A nanobody against phosphopantetheine adenylyltransferase

A phenylalanine sits just after an arginine and a lysine in a loop of bacterial phosphopantetheine adenylyltransferase, the target here. Nearby helices and strands complete a site that mixes aromatic, polar and charged side chains.

Target sequence: MGKRVVYPGTFDPPHYGHLDIVKRSARIFDEVVVAVAKKPRKFLLFDAEERVKMFEKMVEDIPNVEVKMFDCLLVDFMKREGINVIVRGVRLFTDFEYELQIALTNYKLAGVETVFMMPSQEYIHISSTIVRDVASYCGDLDNMVHPYVKQKLREKFNCGS

Starting nanobody: QVQLQESGGGLVQAGGSLRLSCAASGRTSSIVDMGWFRQAPGKEREFVAAIILLSGFTYDADSVKGRFAISRDNAKNTVYLQMNSLKPEDTAVYYCAATDGYLNPDDDAGQPYWGQGTQVTVSS

Predicted structure:
């Protein structure tokens, strides 16, 4: 029986750190579902449809990855999709403490397991917050985000071409 | 740890204006974004507006675009939400929120820091 896993997040915007986790998950698991939260409790630069489209562009060449939107509890989405494993990226020890509390809560609520992955050294410094900061200065986004995502950030911040 | 204190809520007639304030105190040097959410009775908490503290760039929800403006003072520990042309639909508890650059998990766990909220009521 093949394993389907979910990689959930806000992805505002998606970046190469997210892509690294997806690529590595796609080598380990039979299918990866990237699940984009429609209404997270976070500041939103892009709407959910834009975030889905950006992630789809990043992963278009990876055949066992699909991108979906959800507007419910993650565990309820997972139940509908028949998925019992969550994949999360962990960059710092302090990230792990928060992620562990969430993982234990999800296990208690629905019996789902969480697998943590450390990003590769090349991408460990990238976060959506840093990407938004750099983009807001019209800074150099090369090596941080996919070209399609770069285009959308530059449009959002009015950064000429 | 960071504490957020909102002020400036109240009762206002439709078409009127209010200005909300949010002061941050404590370990504020790691805060990268500040902004506002709101929650009407029986509804989910929704994003209203945010400002990227270093660049000063602001962004807001479509439902308030052109009517609300987020800003900050030079001290960068206080943000404001100027609310103009208020409608009864804007009635909600307004929450200040702040994002910590070191503790910013990219999931739906929410923002690391929240204020206690301030009530805005818009009467017709």

Numbering runs sequentially along each chain, not by an antibody scheme. All structures and effects on binding are computed, not measured. Each design mutates the parent sequence, meaning the best binder so far. The starting nanobody has no reliably predicted position on the target.

1. Following Pro105Met in CDR3, this binder is predicted to bind more tightly. A defined pose appears, with Met105 against the target's Gly17, His18, Gly89 to Arg91 and Pro119, and its backbone hydrogen bonded to His18. Replacing proline frees the backbone and adds a flexible hydrophobic side chain, either of which may help. Met105 is kept.

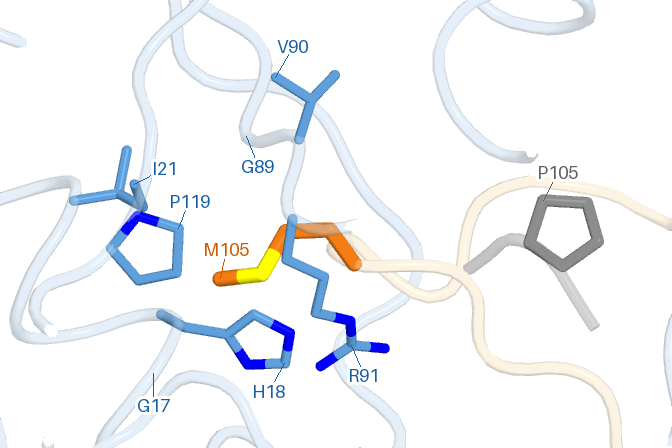
Pro105Met near His18, Val90 and Arg91, with the old binder laid onto the new pose, the old side chain gray, the new one orange and target residues blue. In every panel, a dashed line is a polar contact in that particular model; some don't hold up in repeat predictions, and the text doesn't count them.

2. Here Thr99Asn and Asn104Asp, both in CDR3, are examined. Predicted binding is greatly enhanced, and the pose shifts. Position 99 trades a glancing contact with the target's Phe43 for packing on Thr129. Asn104 had a backbone hydrogen bond to Arg91, whereas Asp104 forms a salt bridge with Lys42 and hydrogen bonds to Ser127 and the backbone of Ser128 and Thr129. Such a cluster of donors suits a carboxylate, although this design cannot separate the two mutations. The binder's Val32 and Ile52 also reach the target's Asp133. Both mutations are carried forward.

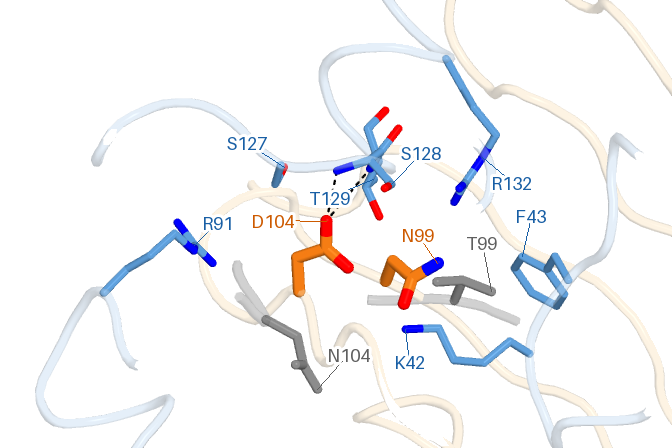
Thr99Asn and Asn104Asp near Lys42, Phe43 and Ser127 to Thr129.

3. Carrying Gln111Trp in CDR3, the binder is expected to attach far less firmly. Gln111 packs on the target's Lys42 and Phe43 and hydrogen bonds to the backbone of Arg41 and Phe43. Tryptophan only grazes Pro40, in a different pose. Its bulky ring probably cannot reproduce the amide's fit against this loop.

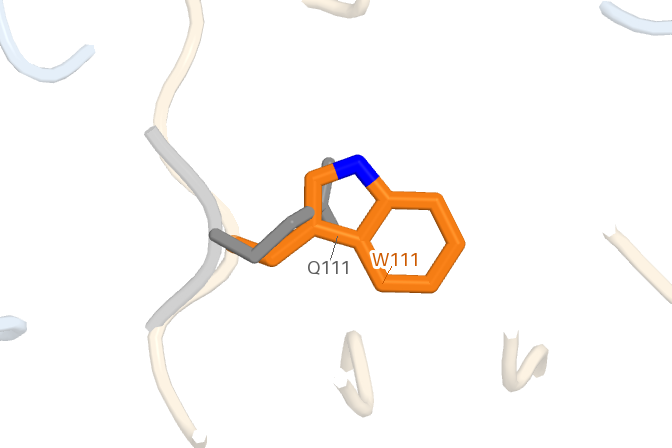
Gln111Trp, with the old binder laid onto the new pose and no target residue close enough to draw.

4. If Asp104Ile and Asp106Phe are made in CDR3, predicted binding is much poorer. In the changed pose, Ile104 rests on the target's Tyr98, without the aspartate's salt bridge or hydrogen bonds. Asp106 had hydrogen bonded to the target's His18 and Ser128, while Phe106 finds no lasting partner. Hydrophobic side chains seem ill suited to these polar surroundings, though either mutation could dominate.

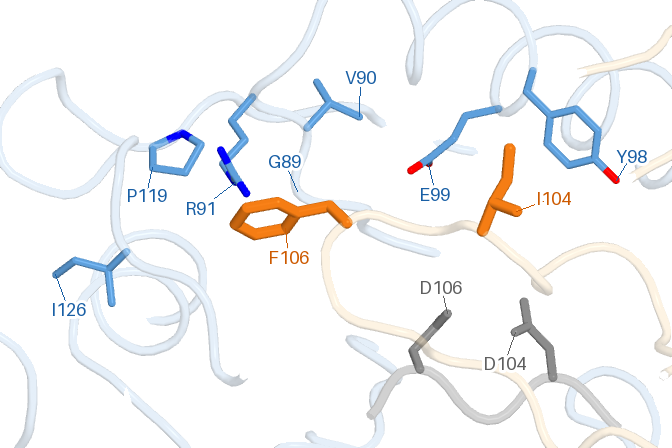
Asp104Ile and Asp106Phe near Arg91, Tyr98 and Glu99, with the old binder laid onto the new pose.

5. Following Asp106Asn alone, the binder is predicted to bind less tightly. The residue leaves the target's His18 and Ser128 and hydrogen bonds instead to Glu99 and the Gly89 backbone. Next door, the binder's Asp107 switches its salt bridge from the target's Arg88 to Lys42. The negative charge at 106 may help hold CDR3 in its better arrangement.

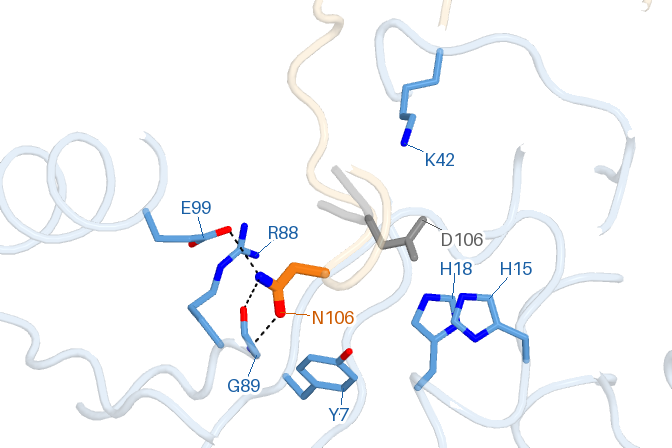
Asp106Asn near His18, Arg88, Gly89 and Glu99.

6. Here Asp104Asn is examined. Computed binding is sharply diminished by it. Asparagine gives up the target's Lys42 and Ser127 to Thr129 for hydrogen bonds with Arg91 and Glu99. The pose shifts, and the binder's Val32 and Ile52 lose their packing on Asp133. This undoes half of design 2 while retaining Asn99, so it isolates Asp104 as important. The two side chains are similar in size, which points to the carboxylate itself.

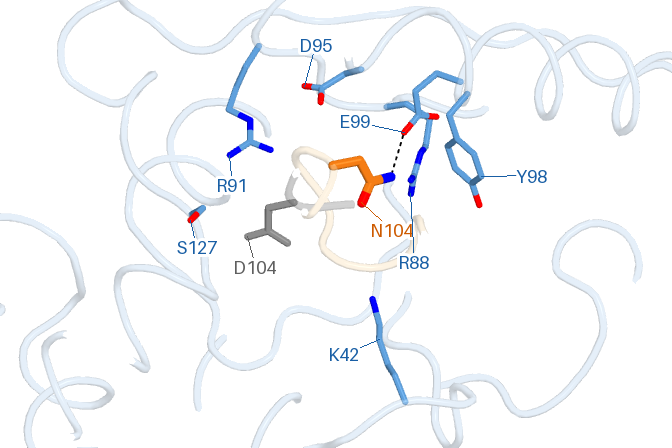
Asp104Asn near Lys42, Arg91, Glu99 and Ser127.

7. Carrying Asp104Glu and Ala109Thr in CDR3, the binder is predicted to attach much less firmly, with no reliable pose. Glutamate keeps the charge but may be too long for the aspartate's hydrogen bonds. Threonine adds a branch where Ala109 packs on the target's Ile102. Either could be responsible.

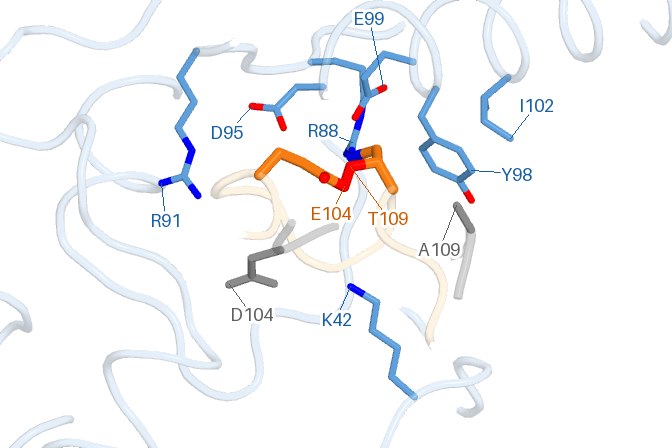
Asp104Glu and Ala109Thr near Lys42, Tyr98 and Ile102.

8. If Ala97Ile is made at the base of CDR3, binding is expected to be far poorer. Ala97 packs on the target's Phe43, and with isoleucine no dependable pose emerges. Both residues are hydrophobic, so the likely problem is a lack of room beside the ring.

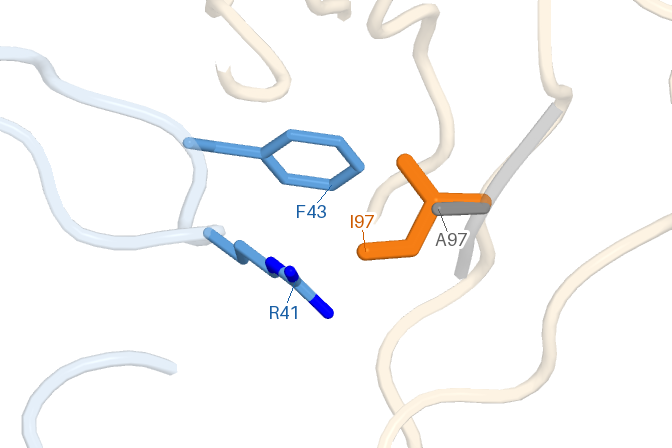
Ala97Ile near Arg41 and Phe43, with the variant laid onto the parent's pose.

9. Following Asp33Tyr in CDR1 and Ala50Val in CDR2, the binder is predicted to bind far less tightly and cannot be placed reliably. Both original residues touch the target's Phe43, and Asp33 also forms a salt bridge with Arg132. The pair removes that charge and adds bulk around the ring, and the two effects cannot be told apart.

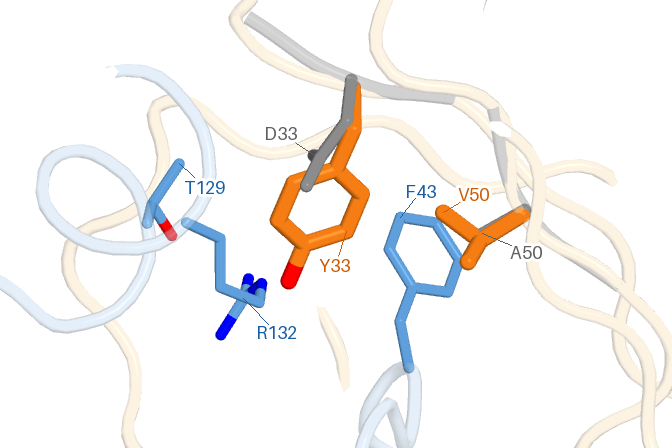
Asp33Tyr and Ala50Val near Phe43 and Arg132, with the variant laid onto the parent's pose.

10. Here Phe57Leu in CDR2 and Leu103Tyr in CDR3 are examined. Predicted binding is greatly diminished, and the pose becomes uncertain. In the parent sequence, Phe57 packs on the target's Phe157 and Leu103 on Thr94. Losing the contact between aromatic rings could matter, as could the larger residue at 103.

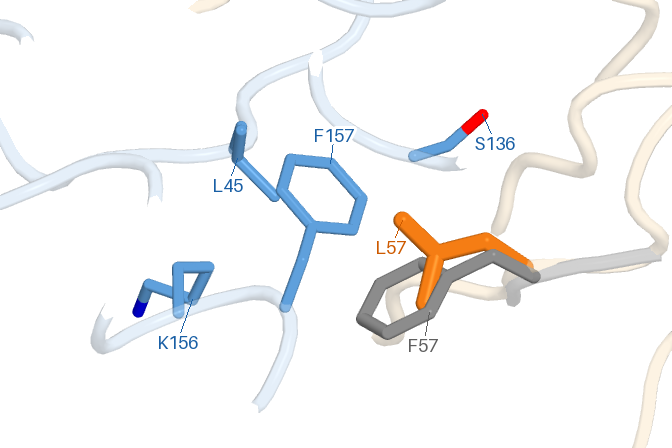
Phe57Leu near Leu45 and Phe157, with the variant laid onto the parent's pose.

11. Carrying Ser55Arg in CDR2 and Gly101Arg in CDR3, the binder is expected to attach far less firmly, with no settled pose. Ser55 hydrogen bonds to the target's Ser136 and, through its backbone, Tyr137. Gly101 lightly brushes Arg91, Ser127, Thr129 and Ile130. Arginine may be too large at either position, and at 101 it could also repel Arg91.

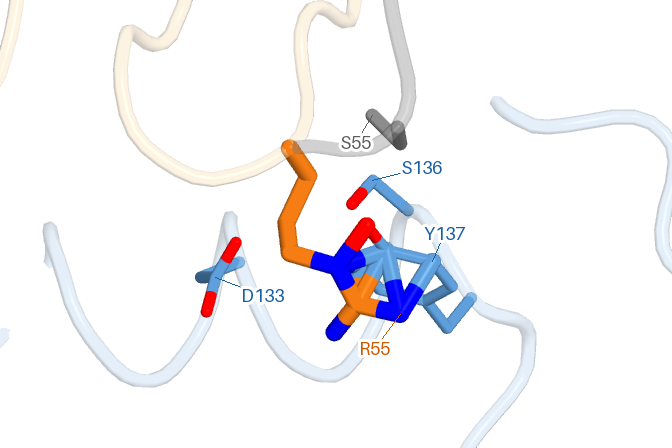
Ser55Arg near Asp133, Ser136 and Tyr137.

12. If Ile52Leu in CDR2 and Gln111Asp in CDR3 are made, predicted binding is much poorer and no trustworthy pose remains. Ile52 fits against the target's Arg132, Asp133, Ser136 and Phe157, and leucine branches differently. Aspartate at 111 is shorter than glutamine and lacks its amide donor for the target's Phe43 backbone. Neither mutation can be singled out.

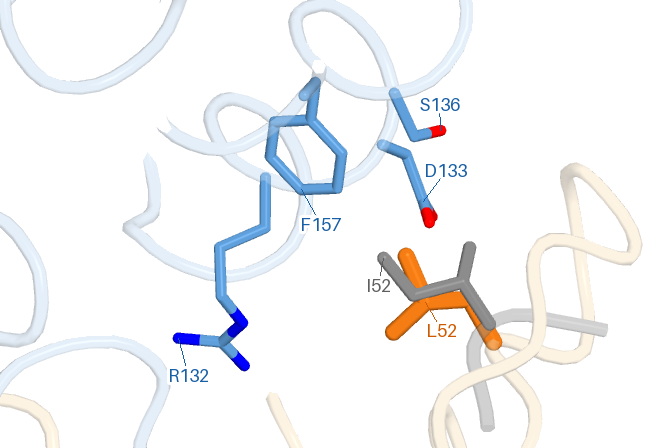
Ile52Leu near Arg132, Asp133, Ser136 and Phe157.

13. Following Gly101Thr and Leu103Tyr in CDR3, the binder is predicted to bind much less tightly. Thr101 keeps none of glycine's light contacts, and Tyr103 leaves the target's Thr94 to skim Lys42, Arg91 and Thr129. The binder's Met105 also loses its packing on the target's Tyr98. Added bulk may distort this stretch of CDR3, though neither position is tested alone.

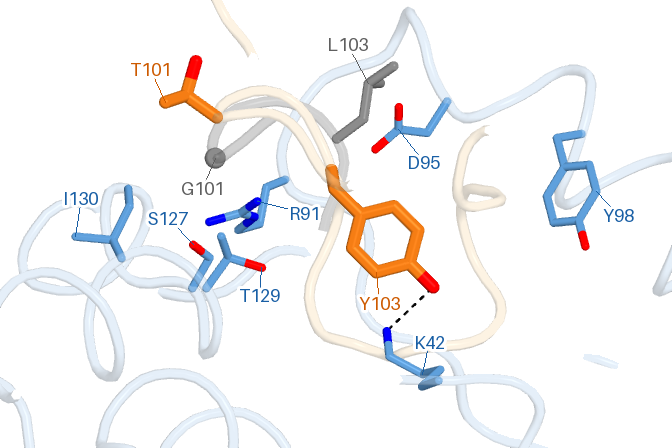
Gly101Thr and Leu103Tyr near Lys42, Arg91 and Thr129.

14. Here Asp33Glu in CDR1 is examined. Predicted binding is enhanced by it. Like aspartate, glutamate packs on the target's Phe43 and forms a salt bridge with Arg132, while the binder's Asp104 loses its hydrogen bond to Ser127. These contacts do not explain the gain, though the longer side chain may reach Arg132 more comfortably. Glu33 joins the parent sequence.

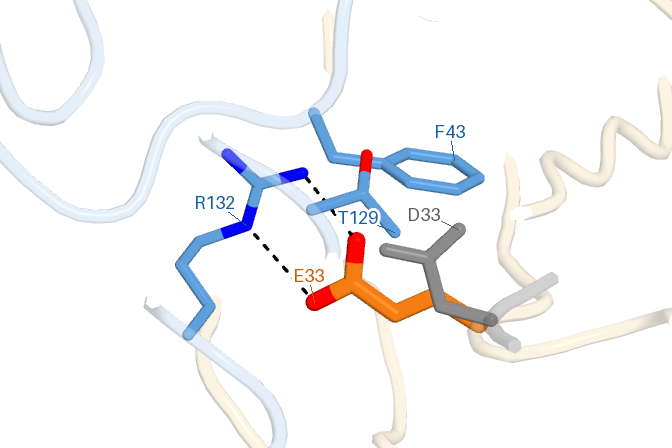
Asp33Glu near Phe43, Thr129 and Arg132.

15. Carrying Ala97Met and Met105Glu in CDR3, the binder is expected to attach far less firmly and has no reliable pose. Methionine at 97 may crowd the target's Phe43, as isoleucine seemed to. Met105 by now packs on the target's Asp95, Tyr98 and Glu99, so glutamate there would face two like charges. Either change could account for the loss.

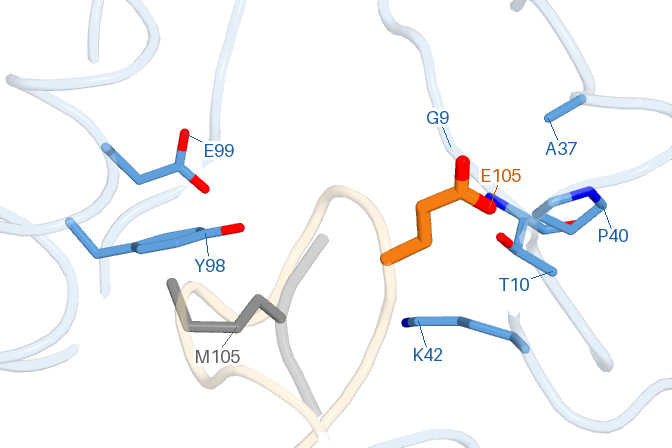
Met105Glu near Lys42, Tyr98 and Glu99, with the variant laid onto the parent's pose.

16. If Gly110Ser is made in CDR3, predicted binding is far poorer. Glycine only brushes the target's Arg41 and Lys42, whereas serine hydrogen bonds to Lys42 through both backbone and side chain. However, the binder's Asp104 loses its packing and backbone hydrogen bond with the target's Thr129. The loop may need glycine's flexibility to seat Asp104, so a new local bond can come at a greater cost elsewhere.

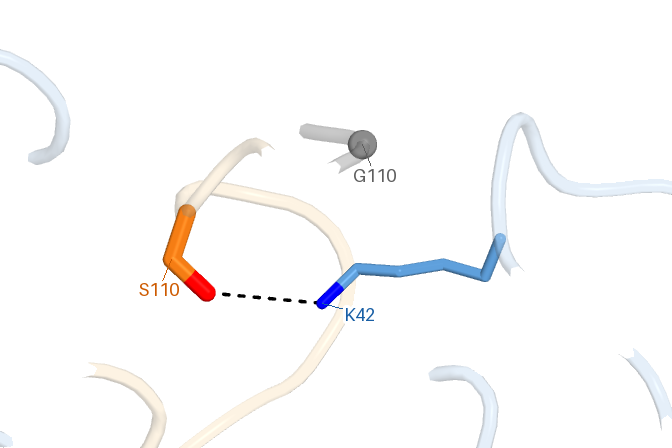
Gly110Ser beside Lys42, with the old binder laid onto the new pose.

The best binder is design 14, carrying Asp33Glu, Thr99Asn, Asn104Asp and Pro105Met. It is predicted to bind far better than the start, with a confidently modelled interface.

Final nanobody: QVQLQESGGGLVQAGGSLRLSCAASGRTSSIVEMGWFRQAPGKEREFVAAIILLSGFTYDADSVKGRFAISRDNAKNTVYLQMNSLKPEDTAVYYCAANDGYLDMDDDAGQPYWGQGTQVTVSS

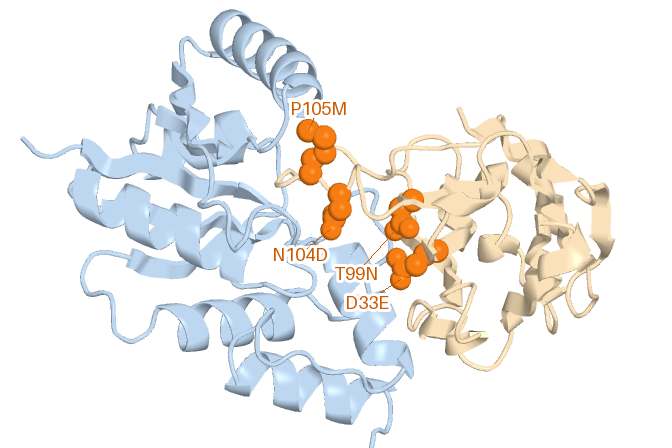
The final complex, with the target pale blue, the binder pale orange and side chains that differ from the start as orange spheres.

The predictions favor a binder that surrounds the target's Phe43 without crowding it. Small Ala97 and Ala50 sit against the ring, along with the framework aromatics Phe37 and Phe47 and CDR2's Tyr59, while Gln111 hydrogen bonds to the loop's backbone.

They also favor well-placed acidic residues: Asp104 for the target's Lys42 and the backbone of Ser128 and Thr129, Asp106 for His18 and Tyr7, and Glu33 for Arg132. Methionine at 105 supplies packing on the target's Tyr98. In CDR2, Ile52 and Phe57 cover the target's Phe157 and Ser55 meets Ser136 and Tyr137, although these three are only tested in paired mutations.

The predictions argue most clearly against neutralizing the binder's Asp104 or Asp106, enlarging Ala97, putting a bulky ring at 111 or replacing Gly110 with serine. With less certainty, they discourage added bulk at 101 and 103 and a negative charge at 105.